Interviewer: The target is the archaeal large ribosomal subunit protein eL20.

Target sequence: MKAYRVNGSFEMGINRHQSFSKEFISQDMNHAKEKILCLLGSKHGVARRQVTVDEVLELKPDEITDPVVKHKIIDLHM

Starting nanobody, numbered sequentially: QVQLVESGGGSAQPGGSLRLSCAVSGSISGILSVGWFRQAPGKQRELVARITAASGSINYADSVKGRFTISRDNGWNTVYLQSNSLKPEDSAVYYCNVIQDSSSPYGSQLYWGQGTQVTVSS

Predicted complex (target, then binder):
Amino acid sequence: MKAYRVNGSFEMGINRHQSFSKEFISQDMNHAKEKILCLLGSKHGVARRQVTVDEVLELKPDEITDPVVKHKIIDLHM
Amino acid sequence: QVQLVESGGGSAQPGGSLRLSCAVSGSISGILSVGWFRQAPGKQRELVARITAASGSINYADSVKGRFTISRDNGWNTVYLQSNSLKPEDSAVYYCNVIQDSSSPYGSQLYWGQGTQVTVSS
């Protein structure tokens, strides 16, 4: 399990986009991408076809800004 | 608000070099990382290089490793992409990207520049 940051955008309407940058704990980059798609779908009603993922970054502990993600990563590595 | 202005694009011959610059201004506290992306006609925008503020970690796309170097000044006012050994496949609009810490429900705030064209003759 590692920390990932997923950057991208989703469509809000014709020629309107909302950017996102969210952190997740995940087994790999593919699972991290799935987590953002599920989050946007369940919390914001965004269909997967509306989402463009620009990058998935593996984060070191000192790069993590979400305190829940940071706490969990520190606990995993002692 | 963060404002980004790219410069240094232009035409090059294969094997040539260009140095791209991204001027970062405005409210620059809380910058998490700065990156360079590129987009060729008919293709998705792709990461070229990213430098992270906290660790100084640098990530390069495989297609540019060993040829491109990302760097910055001490204050994050300017971020550079030294683009050596240019190939026709490197032709694209190059965009600077900044990630800034934010309390938005969509996470951190992303900023993009207007882009600078790089054209490498075939």

Designer: Every structure and binding outcome here is a prediction, with nothing measured.

Interviewer: The first design makes two substitutions in the nanobody's CDR3, Asp101Thr and Leu110Asp. Asp101 grazes the target's Thr65, while Leu110 rests against its Asn7 and Ser21. What happens?

Designer: The modelled interface deteriorates, and no reliable pose emerges. Putting a charge where leucine lies against a target strand may cost too much lost hydration, though either substitution could be responsible. The starting nanobody remains the template, the best design so far.

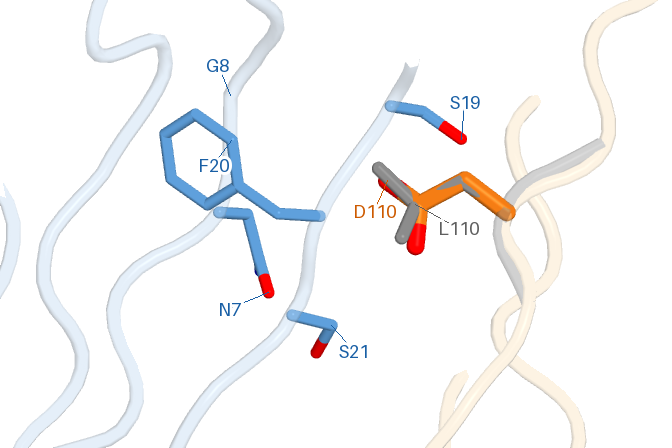
Leu110Asp is overlaid near target Asn7 and Ser21, with the old side chain gray, the new one orange and target residues blue. These views use one predicted model apiece and draw its polar contacts as dashes; only those that persist from model to model count as bonds in the text.

Interviewer: What about Arg50Tyr in CDR2? The arginine forms a salt bridge with target Glu55 and leans on Leu57.

Designer: It is predicted to bind worse, with no dependable placement on the target. Tyrosine cannot keep the charge pairing, and its rigid ring may fit poorly where a flexible chain lay.

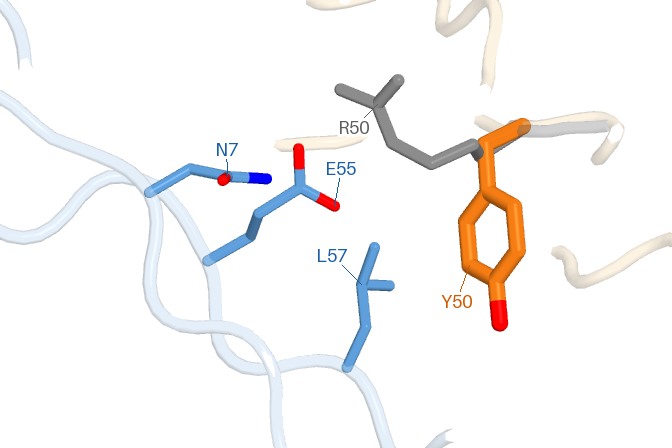
Arg50Tyr is overlaid near target Glu55 and Leu57.

Interviewer: Next are Tyr106Phe and Ser108Phe in CDR3. Tyr106 sits against target Phe10, Gln18, Phe20 and His44. Ser108 hydrogen-bonds to target Arg5, and both pair their backbones with target Ser21.

Designer: The pair is predicted to destabilize the complex, leaving the pose uncertain. Both hydroxyls disappear, and a bulky ring at 108 could crowd the backbone pairing, but these effects cannot be separated.

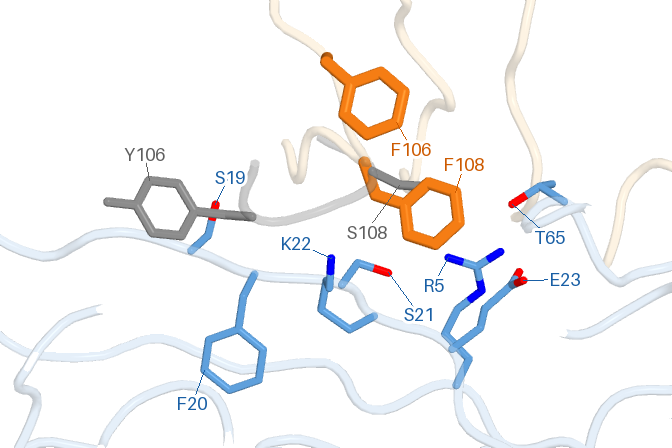
Tyr106Phe and Ser108Phe are overlaid near target Arg5, Phe20 and Ser21.

Interviewer: Suppose that same serine changes through Ser108Glu, alongside Asn97Trp. Asn97, also in CDR3, only brushes target Glu55.

Designer: Again the modelled interface deteriorates and no convincing pose appears. Glutamate might seem a natural partner for target Arg5, but nothing shows that bridge forming. Its charge or the tryptophan's bulk could be the obstacle.

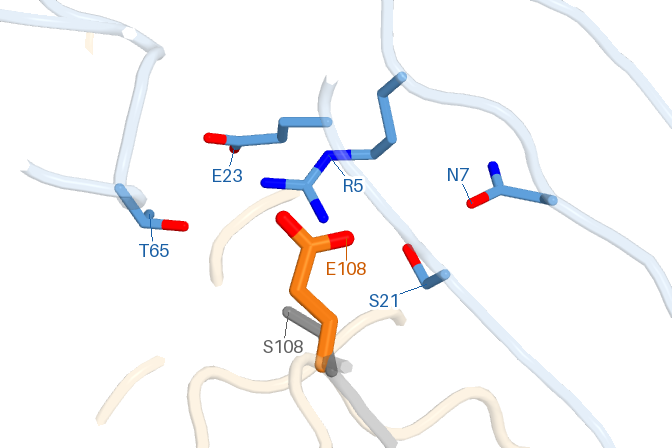
Ser108Glu is overlaid near target Arg5 and Ser21.

Interviewer: How does Leu110Val fare alone, replacing the leucine that lies on target Asn7 and Ser21?

Designer: The modelled interface improves, and this becomes the template. Val110 settles against target Ser19. Elsewhere, the nanobody's framework Leu47 gains contact with target Glu55, while its Arg50 leaves target Leu57. Valine stays nonpolar and favors an extended backbone, which plausibly suits a loop running beside a target strand.

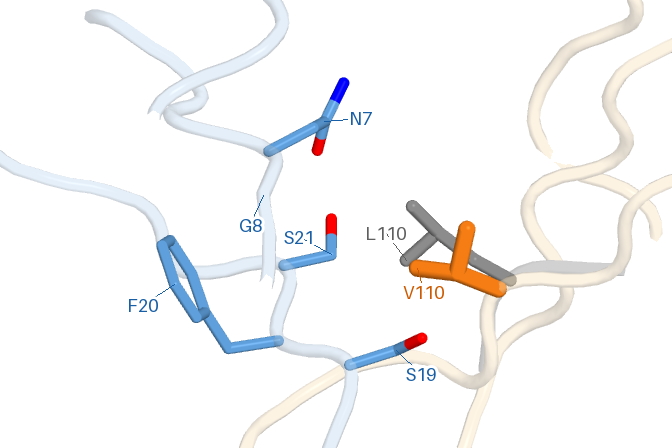
Leu110Val is shown with target Asn7, Ser19 and Ser21.

Interviewer: Now Arg50Met comes with Ser108Asn. In this template, Arg50 lies against target Glu55 and bridges to it, and Ser108 pairs its backbone with target Ser21.

Designer: This design is predicted to bind far better, so both substitutions carry forward. The pose shifts: Met50 rests on target Glu63, and Asn108 keeps the backbone bond. The nanobody's Arg45 now forms a salt bridge with target Glu55, and its Ile99 meets target Arg5 and Ser21. Its Phe37, Leu47 and Ala54 lose their respective contacts with target Asp54, Glu55 and Glu63. Giving up the old bridge may let the nanobody seat more comfortably, though this design alone cannot divide the credit.

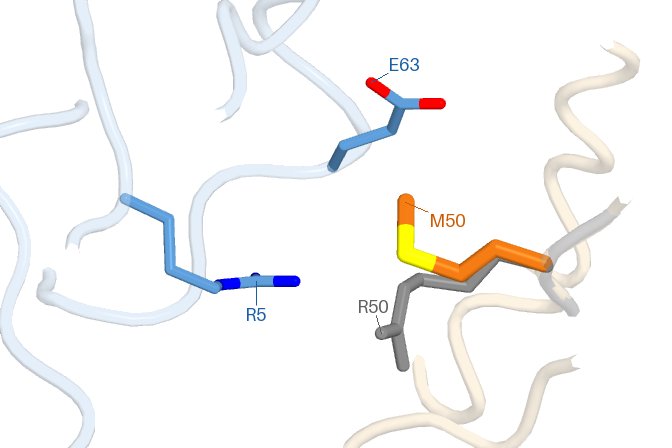
Arg50Met is shown near target Arg5 and Glu63, with the earlier nanobody laid onto this design's pose.

Interviewer: What if Tyr106Phe is combined with Asn108Ser? Tyr106 now touches target Phe10, Gln18 and His44, and Asn108 has that backbone bond to target Ser21.

Designer: The modelled interface deteriorates sharply, and the nanobody has no trustworthy position. Phenylalanine keeps the ring, so the loss presumably involves the tyrosine hydroxyl, the asparagine amide or both.

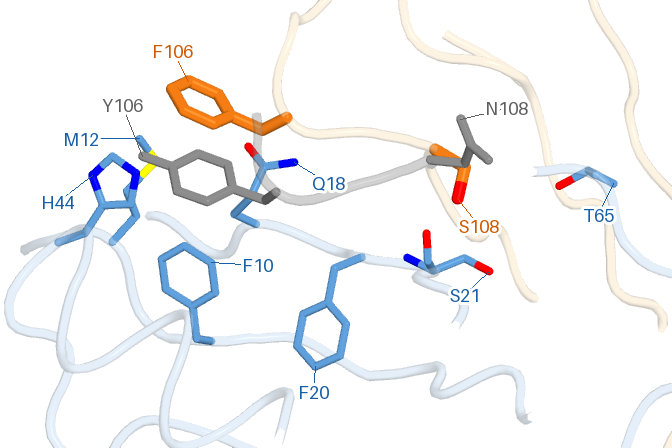
Tyr106Phe and Asn108Ser are overlaid near target Phe10, Gln18, Ser21 and His44.

Interviewer: Another CDR3 pair is Ile99Val and Asn108Asp. Ile99 lies against target Arg5 and Ser21, the latter also being Asn108's backbone partner.

Designer: They are predicted to destabilize the complex greatly, with no reliable pose. Valine removes a carbon from a packing side chain. Aspartate keeps asparagine's shape but exchanges a hydrogen-bond donor for a negative charge. Either could disturb the loop.

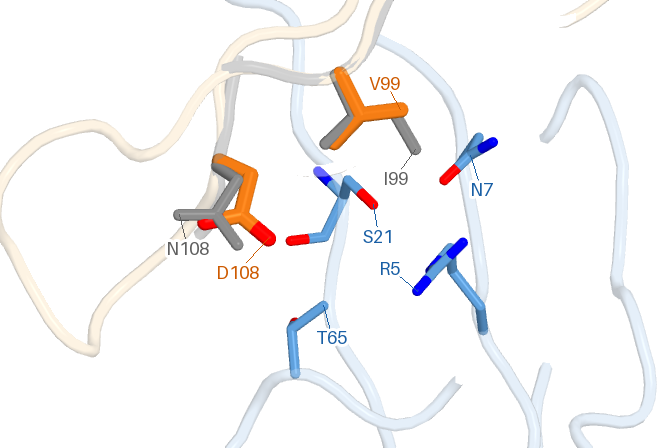
Ile99Val and Asn108Asp are overlaid near target Arg5 and Ser21.

Interviewer: And Leu32Val with Ser104Gly? Leu32 in CDR1 rests on target Thr65, and Ser104 in CDR3 skims target Gln18.

Designer: Predicted binding is essentially unchanged, so the template stays. Val32 still reaches Thr65, while Gly104 has no persistent partner. Both positions seem to tolerate a smaller residue.

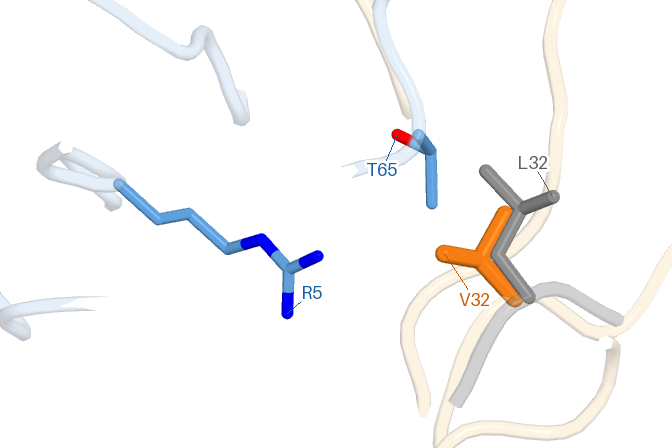
Leu32Val is shown with target Arg5 and Thr65.

Interviewer: Leu32Val, at that same Thr65 contact, now accompanies Gly107Lys. Gly107 in CDR3 makes only glancing contact with target Ser21.

Designer: That design is predicted to bind far worse and has no credible pose. Since Val32 is tolerated in the previous design, lysine is the likelier cause. Glycine may provide clearance or a backbone shape that the loop needs beside the target strand.

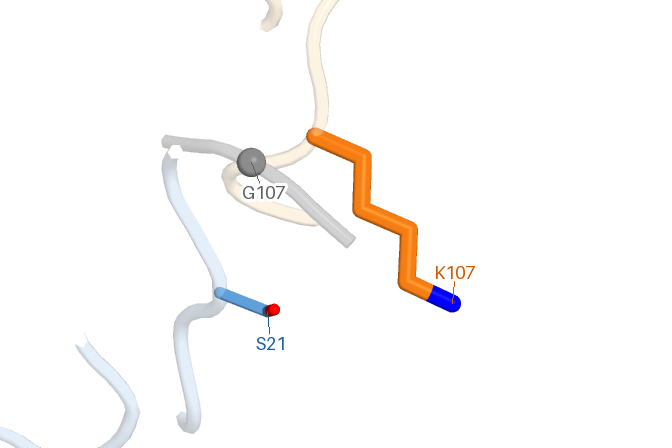
Gly107Lys is shown near target Ser21.

Interviewer: What about Gly107Gln at that glycine, together with Thr52Tyr? Thr52 in CDR2 sits against target Glu63.

Designer: The modelled interface deteriorates greatly, and the nanobody adopts a different pose. Tyr52 hydrogen-bonds to target Asp28 and touches Asn30, His31 and Glu34, while Gln107 makes a backbone hydrogen bond to target Lys35. Either larger side chain might be incompatible with the template's pose, and the new contacts apparently do not compensate.

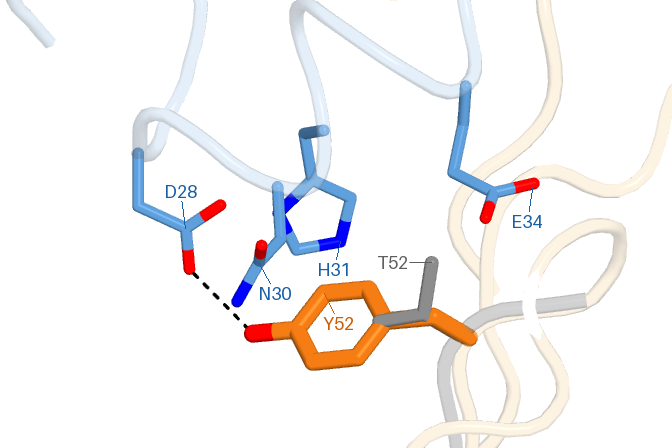
Thr52Tyr is shown near target Asp28, Asn30, His31 and Glu34, with the template laid onto this design's pose.

Interviewer: What does Asn108Ser do by itself, at the backbone pairing with target Ser21?

Designer: It is predicted to destabilize the complex severely, and no dependable pose remains. So asparagine matters in the Met50 template, and its loss could suffice to explain the earlier result with Tyr106Phe. The contacts do not say why, since serine makes the same backbone bond in the starting nanobody. Perhaps the amide steadies the loop in the shifted pose.

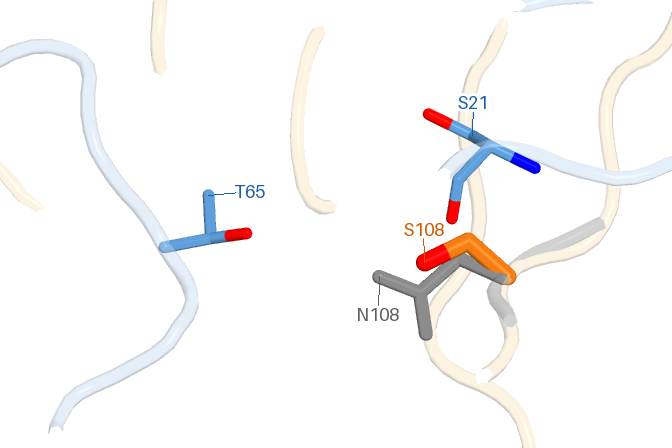
Asn108Ser is overlaid near target Ser21 and Thr65.

Interviewer: In CDR2, take Ile58Tyr and Asn59Arg. Ile58 just reaches target Lys60, and Asn59 hydrogen-bonds to target Glu63.

Designer: The pair is predicted to stabilize the complex and joins the template. Arg59 forms a salt bridge with Glu63 and hydrogen-bonds to the backbone of target Glu58, while the nanobody's Leu47 gains contact with target Leu57. Tyr58 holds no lasting target contact. That suggests arginine contributes more, being long enough to reach both partners and positive beside an acidic patch.

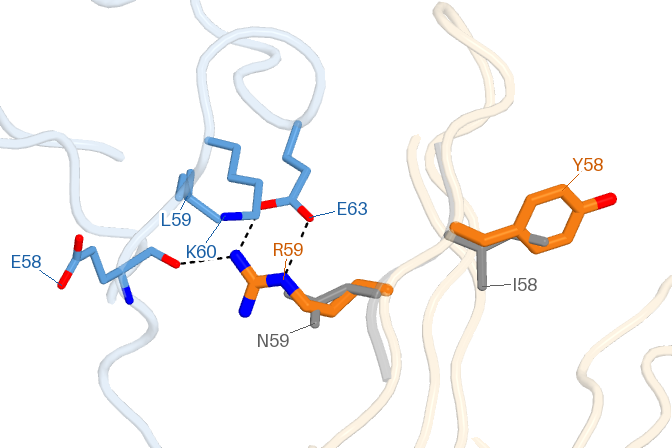
Ile58Tyr and Asn59Arg are shown with target Glu58, Lys60 and Glu63.

Interviewer: Then consider Arg59Asn, keeping Tyr58 and replacing the arginine that links target Glu58 and Glu63.

Designer: The design is predicted to bind worse. Asn59 touches Glu63 and hydrogen-bonds to it, but the salt bridge and the bond to Glu58 are gone. This isolates a benefit from arginine, probably through its charge and reach.

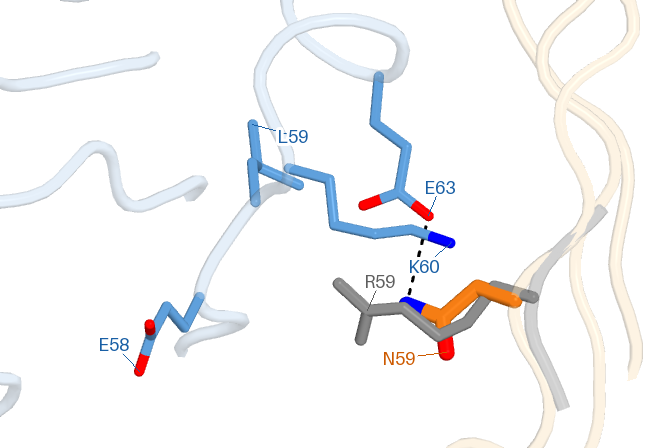
Arg59Asn is shown with target Glu58 and Glu63.

Interviewer: And Arg59Thr, replacing the same arginine with its two target partners?

Designer: Here too the modelled interface deteriorates. Thr59 touches and hydrogen-bonds to target Glu63 but misses Glu58, and the nanobody's Leu47 loses target Leu57. Two short, neutral residues now fall short, which supports the same explanation.

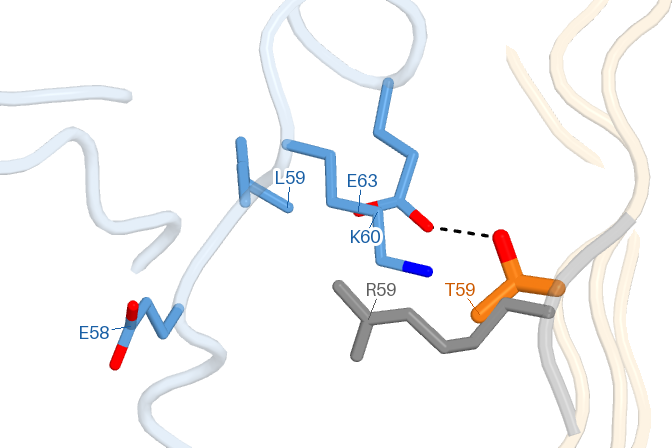
Arg59Thr is shown with target Glu58 and Glu63.

Interviewer: What about Ser55Arg and Ser57Phe in CDR2? Ser55 touches target Asp62 and hydrogen-bonds to its backbone, while Ser57 lightly contacts target Asp62 and Glu63.

Designer: They are predicted to destabilize the complex. Phe57 spreads across target Lys60, Asp62 and Glu63, but Arg55 loses the backbone bond and lands near the positive target Lys70. Repulsion may contribute, as may covering charged residues with a nonpolar ring.

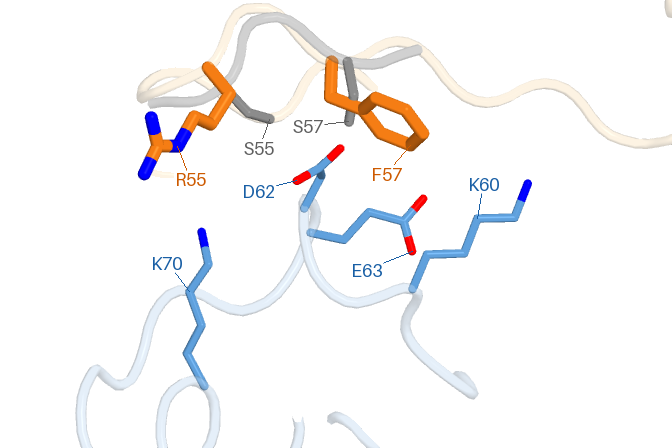
Ser55Arg and Ser57Phe are shown with target Lys60, Asp62, Glu63 and Lys70.

Interviewer: Which design comes out best overall?

Designer: The one carrying Arg50Met, Ile58Tyr, Asn59Arg, Ser108Asn and Leu110Val. It is predicted to bind far better than the start, with a confidently modelled interface.

Its sequence is: QVQLVESGGGSAQPGGSLRLSCAVSGSISGILSVGWFRQAPGKQRELVAMITAASGSYRYADSVKGRFTISRDNGWNTVYLQSNSLKPEDSAVYYCNVIQDSSSPYGNQVYWGQGTQVTVSS

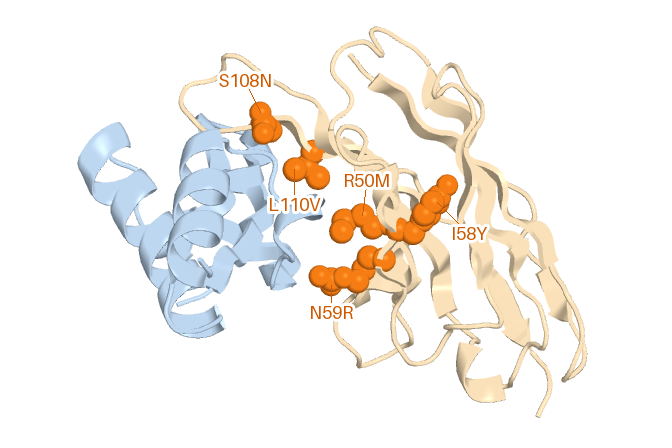
The whole final complex shows the target in pale blue and the nanobody in pale orange, with substituted side chains as orange spheres.

Interviewer: So what does this target want from a binder?

Designer: The predictions favor a CDR3 that lies along the target strand around Ser19 and Ser21. On the nanobody, that means asparagine at 108, pairing its backbone with target Ser21, and a compact, nonpolar valine at 110. Tyr106 covers target Phe10, Gln18 and His44, and Ile99 meets target Arg5 and Ser21. Both seem worth keeping, as does Gly107, although none is changed alone.

The other anchor is the target's acidic stretch. There the predictions favor a long, positive arginine at binder position 59, reaching target Glu63 and the Glu58 backbone. The nanobody's flexible Met50 and small Thr52 also rest on Glu63, and its Ser55 bonds to the backbone of target Asp62. Framework Phe37 and Trp112 cover target Glu55, and Leu47 covers target Leu57.

The predictions disfavor tyrosine at 50 in the starting nanobody, serine at 108 alongside Met50, and short, neutral residues at 59. Paired substitutions also suggest avoiding acidic residues at 108 or 110, bulk at 52, 107 or 108, and a positive charge near target Lys70.